The target is a bacterial glutaredoxin domain-containing protein.

Target sequence: MSELLYITAEDCHLCEHSRTVLDQLGIERRELNVDSDDAMALAARGIPLSFLPVLTDGERVFAYGRFSAKRLAAELGIS

Starting antibody Fv, with heavy (H:) and light (L:) chains each numbered sequentially and target residues left unprefixed: VH: QVQLVESGGGVVQPGGSLRLSCAASGFTFSENNMHWVRQVPGKGLEWVAIIQKNGDFIYYADSVQGRFTISRDNSKKTLFLRMNSLRAEDTAVYYCAKAEVGLPAMDYWGQGTLVTVSS VL: DIQMTQSPSTLSASVGDRVTITCRASQGISKKLAWYQQKPGKAPKLLIYKASSLQSGVPSRFSGSGSGTEFTLTITSLQPEDFATYYCQQYFYGYTFGQGTKVEIK

Predicted structure:
């Protein structure tokens, strides 16, 4: 399974809420600032980064904005 | 040559529905995120919606959330906007636009299709 | 929502003038800003992205600057084809356009 990436920014009011959802579900991820070189590489691959936060593996977007624990668990196949 | 051609505009009554299409050619449609942007005649631009190339990411302006649905068919190289519960303030020219791969801005736009919502 | 305010709303200028248009964001947007040109009856055309990067095919008399909340578009020697309406657009959170600046012949 590819590494999960959690893209955030300073002044991102939804990022703290959605981080709590990730923690509740025990989702391992690497957190990236939207202005980082790694995040710019995601944008170059077509991952939209104008509605943060975003959870992606670099190909698929699993969640964005205000995460729902129920929707995200279903999207990632977590019981 | 990149071409984006909108169609499906017309006159509709308030509360009505309309489906816009955007036919794409001259680029690999399946590699580009796509947008709808609208402009009231003689006024400024208002972003409406985005859909990611693979459909995983879809987002709407607050003004249309819950009423409009963006979708795409990559095999037919077509972008869609289904508009329900139309209001007078939805009257505008609707443009489809592509985001350049690696650029978050909208680099090519269609010529637009006029939607008029009136009694 | 991030609001974008352009100034001036209308600008009268002569061919050869240096023209400056300002765009102000209601909160910091880093350099996540684009500029578009729109001529009557035409779709917008991208000029600048990332606040200062010139889109391919755009003349070098166009330049952009700024970061955070305040941005400028400058045309160093206005040409007849530059009379148009200019829009800034942020893409830091959502996609919000400024209200436009119309550049007219003096």
């Amino acid at each position: 399974m590819s590494e999960l990436l959690y893209i955030t920014a300073e002044d991102c009011h939804l990022c703290e809420h959605s981080r709590t959802v990730l923690d509740q579900l025990g989702i391992e991820r690497r957190e990236l600032n939207v202005d980082s070189d790694d995040a710019m590489a995601l944008a170059a691959r077509g991952i939209p980064l104008s509605f943060l936060p975003v959870l992606t593996d670099g190909e698929r977007v699993f969640a964005y904005g205000r995460f729902s624990a129920k929707r995200l668990a279903a999207e990632l196949g977590i019981s | 040559q990149v071409q984006l051609v909108e169609s499906g505009g017309g006159v509709v009554q308030p509360g009505g529905s309309l489906r816009l299409s955007c036919a794409a050619s001259g680029f690999t449609f399946s590699e580009n995120n796509m947008h709808w942007v609208r402009q009231v005649p003689g006024k400024g631009l208002e972003w409406v919606a985005i859909i990611q190339k693979n459909g995983d990411f879809i987002y709407y302006a607050d003004s249309v959330q819950g009423r409009f649905t963006i979708s795409r068919d990559n095999s037919k190289k077509t972008l869609f906007l289904r508009m329900n519960s139309l209001r007078a303030e939805d009257t505008a020219v609707y443009y489809c636009a592509k985001a350049e791969v690696g650029l978050p801005a909208m680099d090519y736009w269609g010529q637009g299709t006029l939607v008029t919502v009136s009694s | 929502d991030i609001q974008m305010t352009q100034s001036p709303s209308t600008l009268s200028a002569s061919v050869g003038d240096r023209v400056t248009i300002t765009c102000r964001a209601s909160q910091g947007i880093s350099k996540k800003l684009a500029w578009y040109q729109q001529k009557p009856g035409k779709a917008p055309k991208l000029l600048i992205y990332k606040a200062s990067s010139l889109q391919s095919g755009v003349p070098s008399r166009f330049s952009g600057s700024g970061s955070g909340t305040e941005f400028t578009l400058t045309i160093t020697s206005l040409q007849p084809e530059d009379f148009a309406t200019y829009y800034c657009q942020q893409y830091f959170y959502g996609y919000t356009f400024g209200q436009g600046t119309k550049v007219e012949i003096k």

Every structure and binding effect here is a computed prediction, not a measurement.

The first candidate is H:D56->Y + H:F57->W, and it is predicted to bind more weakly than the starting design. In CDR-H2, H:D56 forms a salt bridge with R60 and a hydrogen bond to the V61 backbone, whereas tyrosine only rests against R60. Tryptophan keeps P48 and Y64 but trades F51 for V61, and the neighbors H:N54 and H:I58 lose their hydrogen bonds. The bulkier pair may unseat the loop.

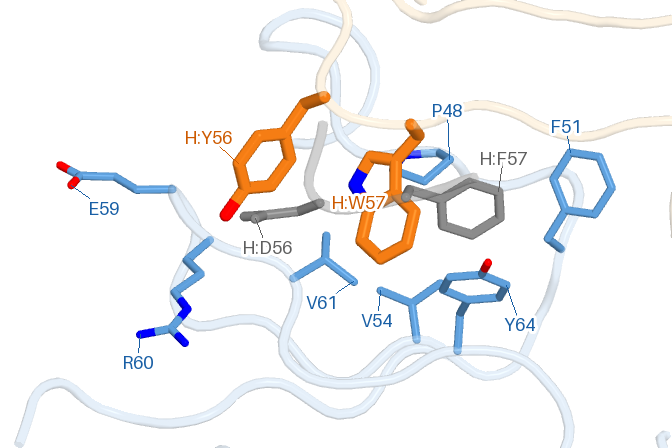
H:D56->Y + H:F57->W near P48, F51, R60, V61 and Y64, with old side chains gray, new ones orange and target residues blue. Here and below, any dashes link polar atoms that lie close in one sampled model; the text follows the consensus of the predictions, so the two can differ.

Here is the call for H:Q52->L + L:G94->L: predicted binding is sharply down. H:Q52 in CDR-H2 hydrogen-bonds to the G46 backbone and lies against P48, while L:G94 in CDR-L3 pairs backbone to backbone with S50. The variant cannot be placed reliably on the target. Leucine lacks glutamine's polar tip and needs far more room than glycine, so either swap could be responsible.

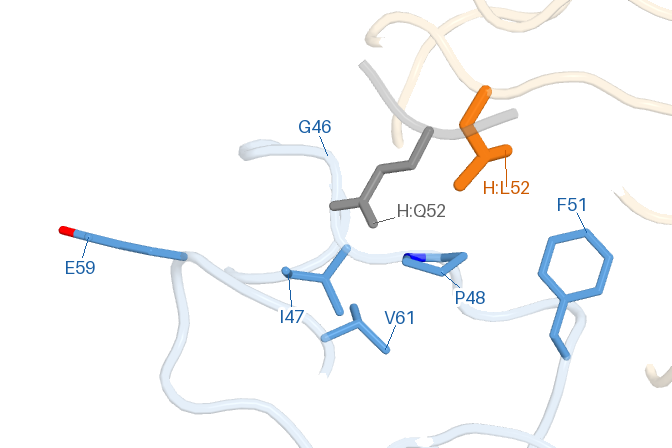
H:Q52->L beside G46, I47 and P48.

Basically, H:N54->T pushes predicted binding steeply downward. This CDR-H2 asparagine hydrogen-bonds to the E59 backbone. Threonine makes no lasting contact, and the bond from H:D56 to V61 also disappears. Asparagine often supports tight turns that suit a beta-branched residue poorly, so the cost may lie in loop shape as well as in lost bonds.

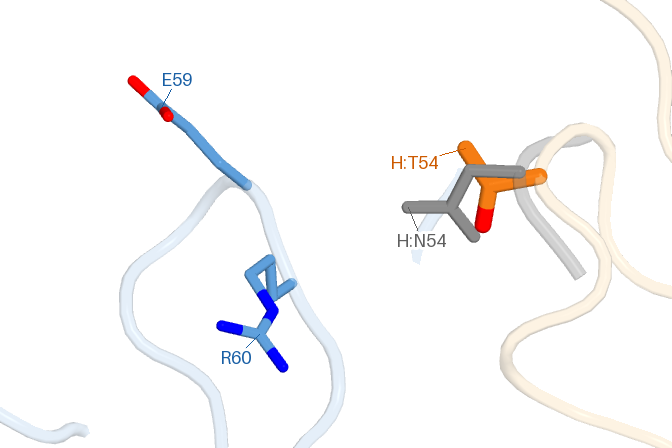
H:N54->T near E59 and R60.

By the model's reckoning, the H:Y59->V + L:Y95->F variant is a stronger binder than the starting design, and it becomes the best design so far. In CDR-H2, valine keeps the tyrosine's contact with F51 and adds Y64, while H:F57 gains V61. In CDR-L3, phenylalanine gives up the hydrogen bond to S50 but still sits against S50 and F51. Better nonpolar fit seems to outweigh the polar losses, which include the links from H:N54 to E59 and H:D56 to R60.

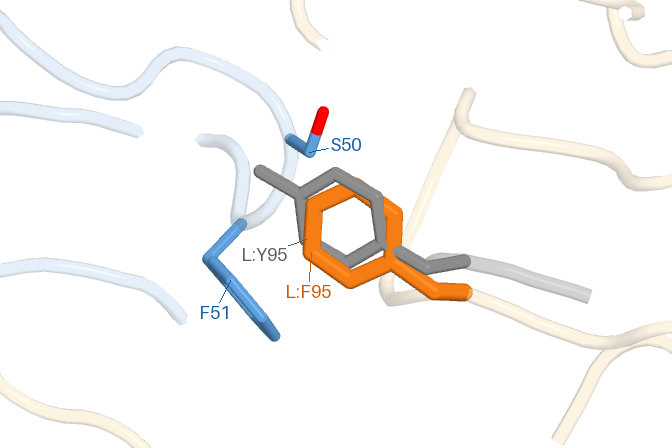
L:Y95->F beside S50 and F51.

Next comes H:V59->P + L:Y93->I, a binder predicted to be far weaker than the best design so far. Proline retains F51 and Y64, though it may strain the backbone. In CDR-L3, the ring of L:Y93 spans L14, F51 and L52, while isoleucine merely grazes S50. Uncovering this hydrophobic patch is a plausible cause, and restored CDR-H2 hydrogen bonds do not compensate.

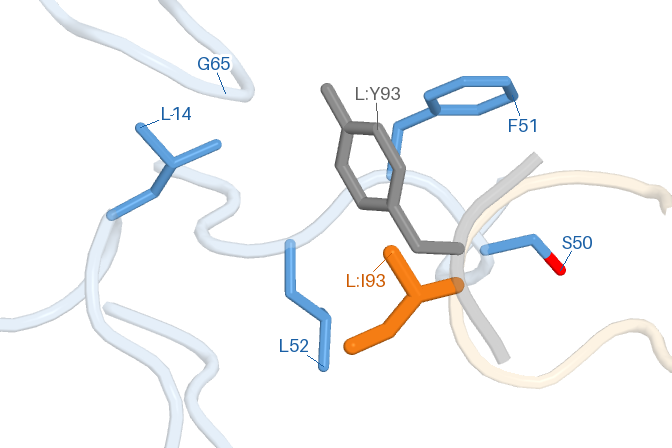
L:Y93->I near L14, S50, F51 and L52.

For H:P104->M + L:K32->R, the call is that modelled binding is down. In CDR-H3, proline only brushes S50, whereas methionine reaches P48. In CDR-L1, arginine preserves the lysine's salt bridge with D35 and adds a hydrogen bond to the V34 backbone. H:G102 also gains a backbone bond with A43. These gains do not explain the decline, though losing proline's rigidity might.

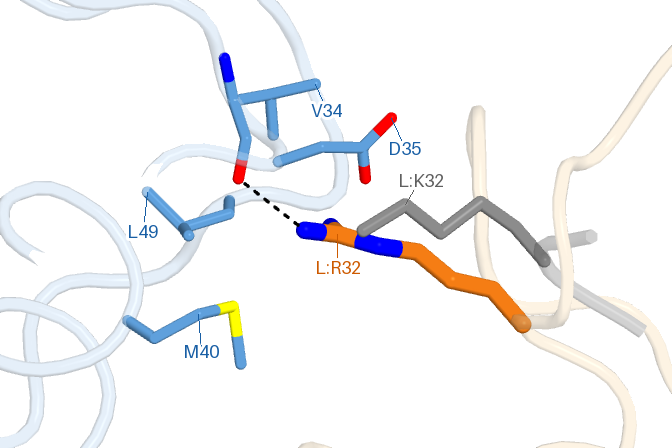
L:K32->R beside V34 and D35.

In short, H:K53->Y leaves predicted binding about where it is, and lysine stays. This CDR-H2 lysine hydrogen-bonds to the backbone of R45, in a target helix, and touches G46. Tyrosine keeps only G46, and H:F57 loses V61, but H:N54 and H:D56 recover their links to E59 and R60. The gains and losses appear to cancel.

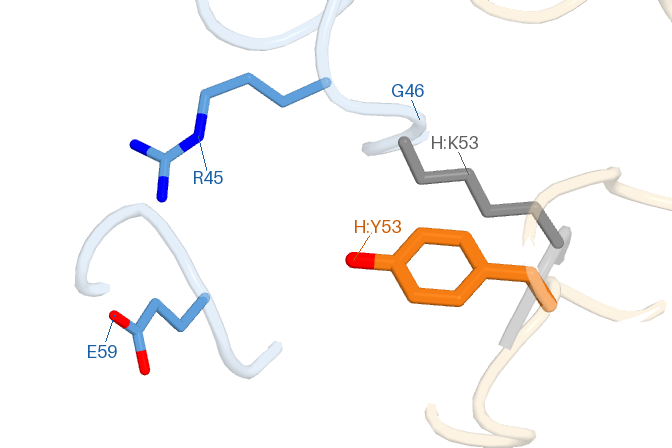
H:K53->Y near R45, G46 and E59.

The model rates H:I50->V + H:P104->I a weaker binder than the best design so far. Shortening H:I50 in CDR-H2 moves its contact from P48 to F51, and H:Q52 loses P48 as well. Isoleucine at H:104 meets L49 instead of skimming S50. New contacts along A44 to G46 apparently cannot repay the reduced cover on P48, although replacing the proline could also be the cost.

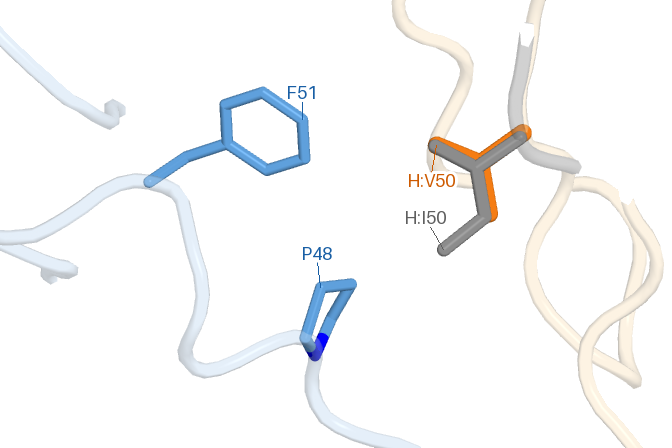
H:I50->V beside P48 and F51.

The candidate H:I50->L + L:Y91->D is predicted to bind more strongly than the best design so far, and both swaps carry forward. Leucine lies against P48 as isoleucine does. In CDR-L3, L:91 bonds to S50 through its own backbone, so aspartate keeps that link. The unchanged contacts neither explain the gain nor show which swap provides it.

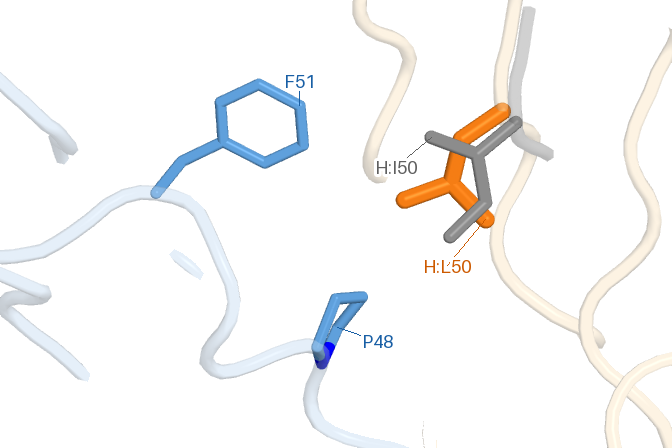
H:I50->L beside P48 and F51.

The call on H:N33->D + H:G102->S is a large drop in predicted binding. H:N33 in CDR-H1 hydrogen-bonds to the G46 backbone, while aspartate holds no stable contact. If the partner is the carbonyl oxygen, that makes sense, since an amide can donate to it and a carboxylate cannot. Serine in CDR-H3 sits closer against A43 and A44 than glycine does, but H:L50 and H:Q52 both lose P48.

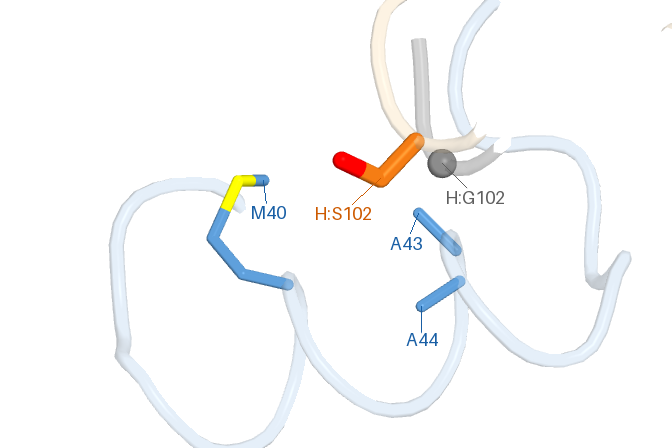
H:G102->S near M40, A43 and A44.

Put simply, H:N33->R + H:F57->L drives computed binding far downward. The swaps replace the small amide that bonds to G46 and the ring that covers P48, V61 and Y64. No dependable bound arrangement emerges, so there are no new contacts to read. Arginine may be too long for its site, and leucine too small for that broad surface.

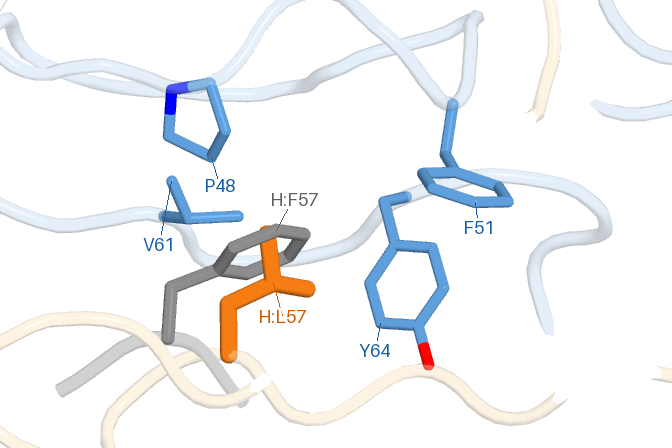
H:F57->L among P48, F51, V61 and Y64.

As the model sees it, H:V59->A binds more strongly than the best design so far, and it takes over. Alanine keeps F51 but gives up Y64. The gains appear in the light chain, where L:K32 meets L52 and L:F92 forms a backbone-to-backbone hydrogen bond with that same residue. A smaller side chain may let the whole Fv settle a little differently.

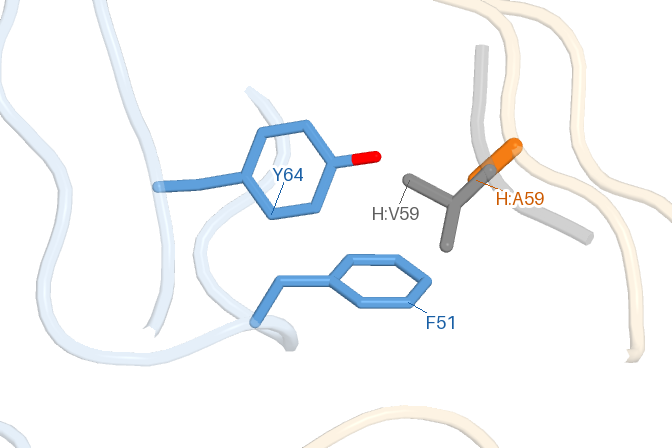
H:V59->A beside F51 and Y64.

With H:A59->V + L:F92->M, the binder is predicted to be stronger than the best design so far, and both swaps are kept. Valine regains Y64. In CDR-L3, methionine drops the ring's contacts with A9 and C12 but keeps both the packing and the backbone bond at L52. L:Y93 trades F51 and G65 for C12, H:L50 adds F51, and L:K32 regains its salt bridge with D35. Only methionine separates this design from the valine version that alanine beats, so it earns the credit for that difference, perhaps because a flexible side chain lets its neighbors fit better.

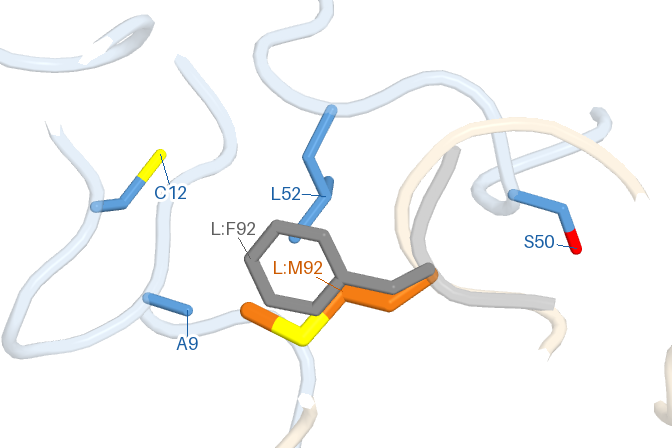
L:F92->M near A9, C12, S50 and L52.

Here is the call for H:N33->R alone: predicted binding is down. Arginine loses the asparagine's bond to G46 and finds no steady partner. H:L50 and H:Q52 also let go of P48, and H:K53 loses its bond to R45, against a new contact between H:V101 and A44. The compact amide seems to help seat its neighbors on this stretch of the target.

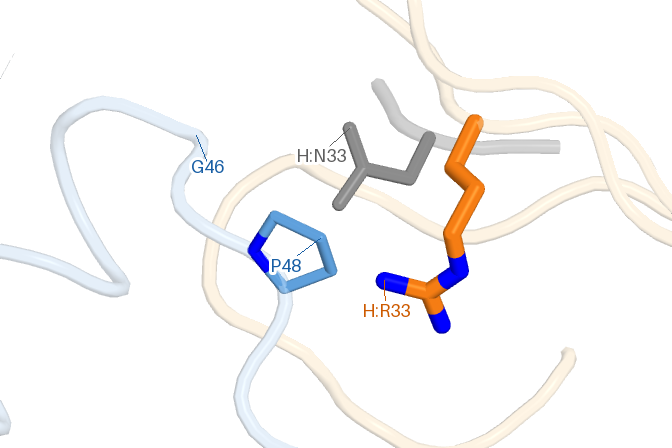
H:N33->R near G46 and P48.

Basically, H:N33->I + H:V101->G sends predicted binding a long way downward. Isoleucine has no polar group to offer G46 and makes no stable contact, and H:L50 again loses P48. In CDR-H3, a faint touch on A44 becomes a faint touch on A43. The pattern echoes the other H:N33 swaps, though glycine may add to the cost by loosening its loop.

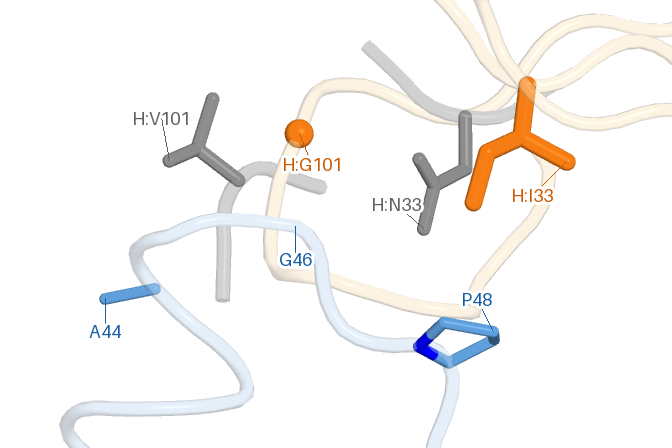
H:N33->I + H:V101->G near A44, G46 and P48.

The best design overall carries H:I50->L + H:Y59->V + L:Y91->D + L:F92->M + L:Y95->F. It is predicted to bind far more strongly than the starting design, with a confidently modelled interface.

Final sequences: VH: QVQLVESGGGVVQPGGSLRLSCAASGFTFSENNMHWVRQVPGKGLEWVALIQKNGDFIVYADSVQGRFTISRDNSKKTLFLRMNSLRAEDTAVYYCAKAEVGLPAMDYWGQGTLVTVSS VL: DIQMTQSPSTLSASVGDRVTITCRASQGISKKLAWYQQKPGKAPKLLIYKASSLQSGVPSRFSGSGSGTEFTLTITSLQPEDFATYYCQQDMYGFTFGQGTKVEIK

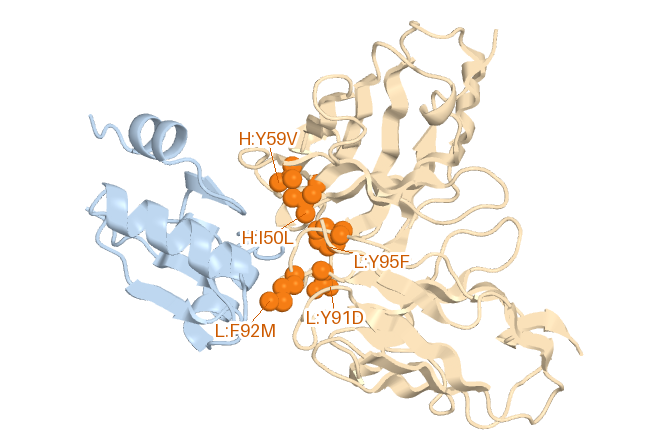
The whole final complex, with the target pale blue, the binder pale orange and the side chains that differ from the start as orange spheres.

The predictions favor a binder that pairs backbone hydrogen bonds with close nonpolar packing along the target stretch from R45 to L52. At G46, they favor the amides of H:N33 and H:Q52. H:K53 bonds to R45, though tyrosine does about as well there. In CDR-L3, the backbones of L:D91, L:M92 and L:G94 hold S50 and L52, while L:K32 in CDR-L1 supplies a positive charge for D35.

The surface formed by P48, F51, V61 and Y64 suits the rings of H:W47, H:F57 and L:F95, together with leucine at H:50 and a small nonpolar residue at H:59. Around C12 and L52, the preferred pairing is flexible methionine at L:92 beside aromatic L:Y93.

The predictions argue against charged or nonpolar replacements for H:N33, against threonine at H:54, and against changes that uncover P48. On the weaker evidence of paired swaps, they also favor leaving H:Q52, H:F57, H:P104, L:Y93 and L:G94 alone. Extra contacts are not enough in themselves, since a variant can gain them and still be predicted to bind more weakly.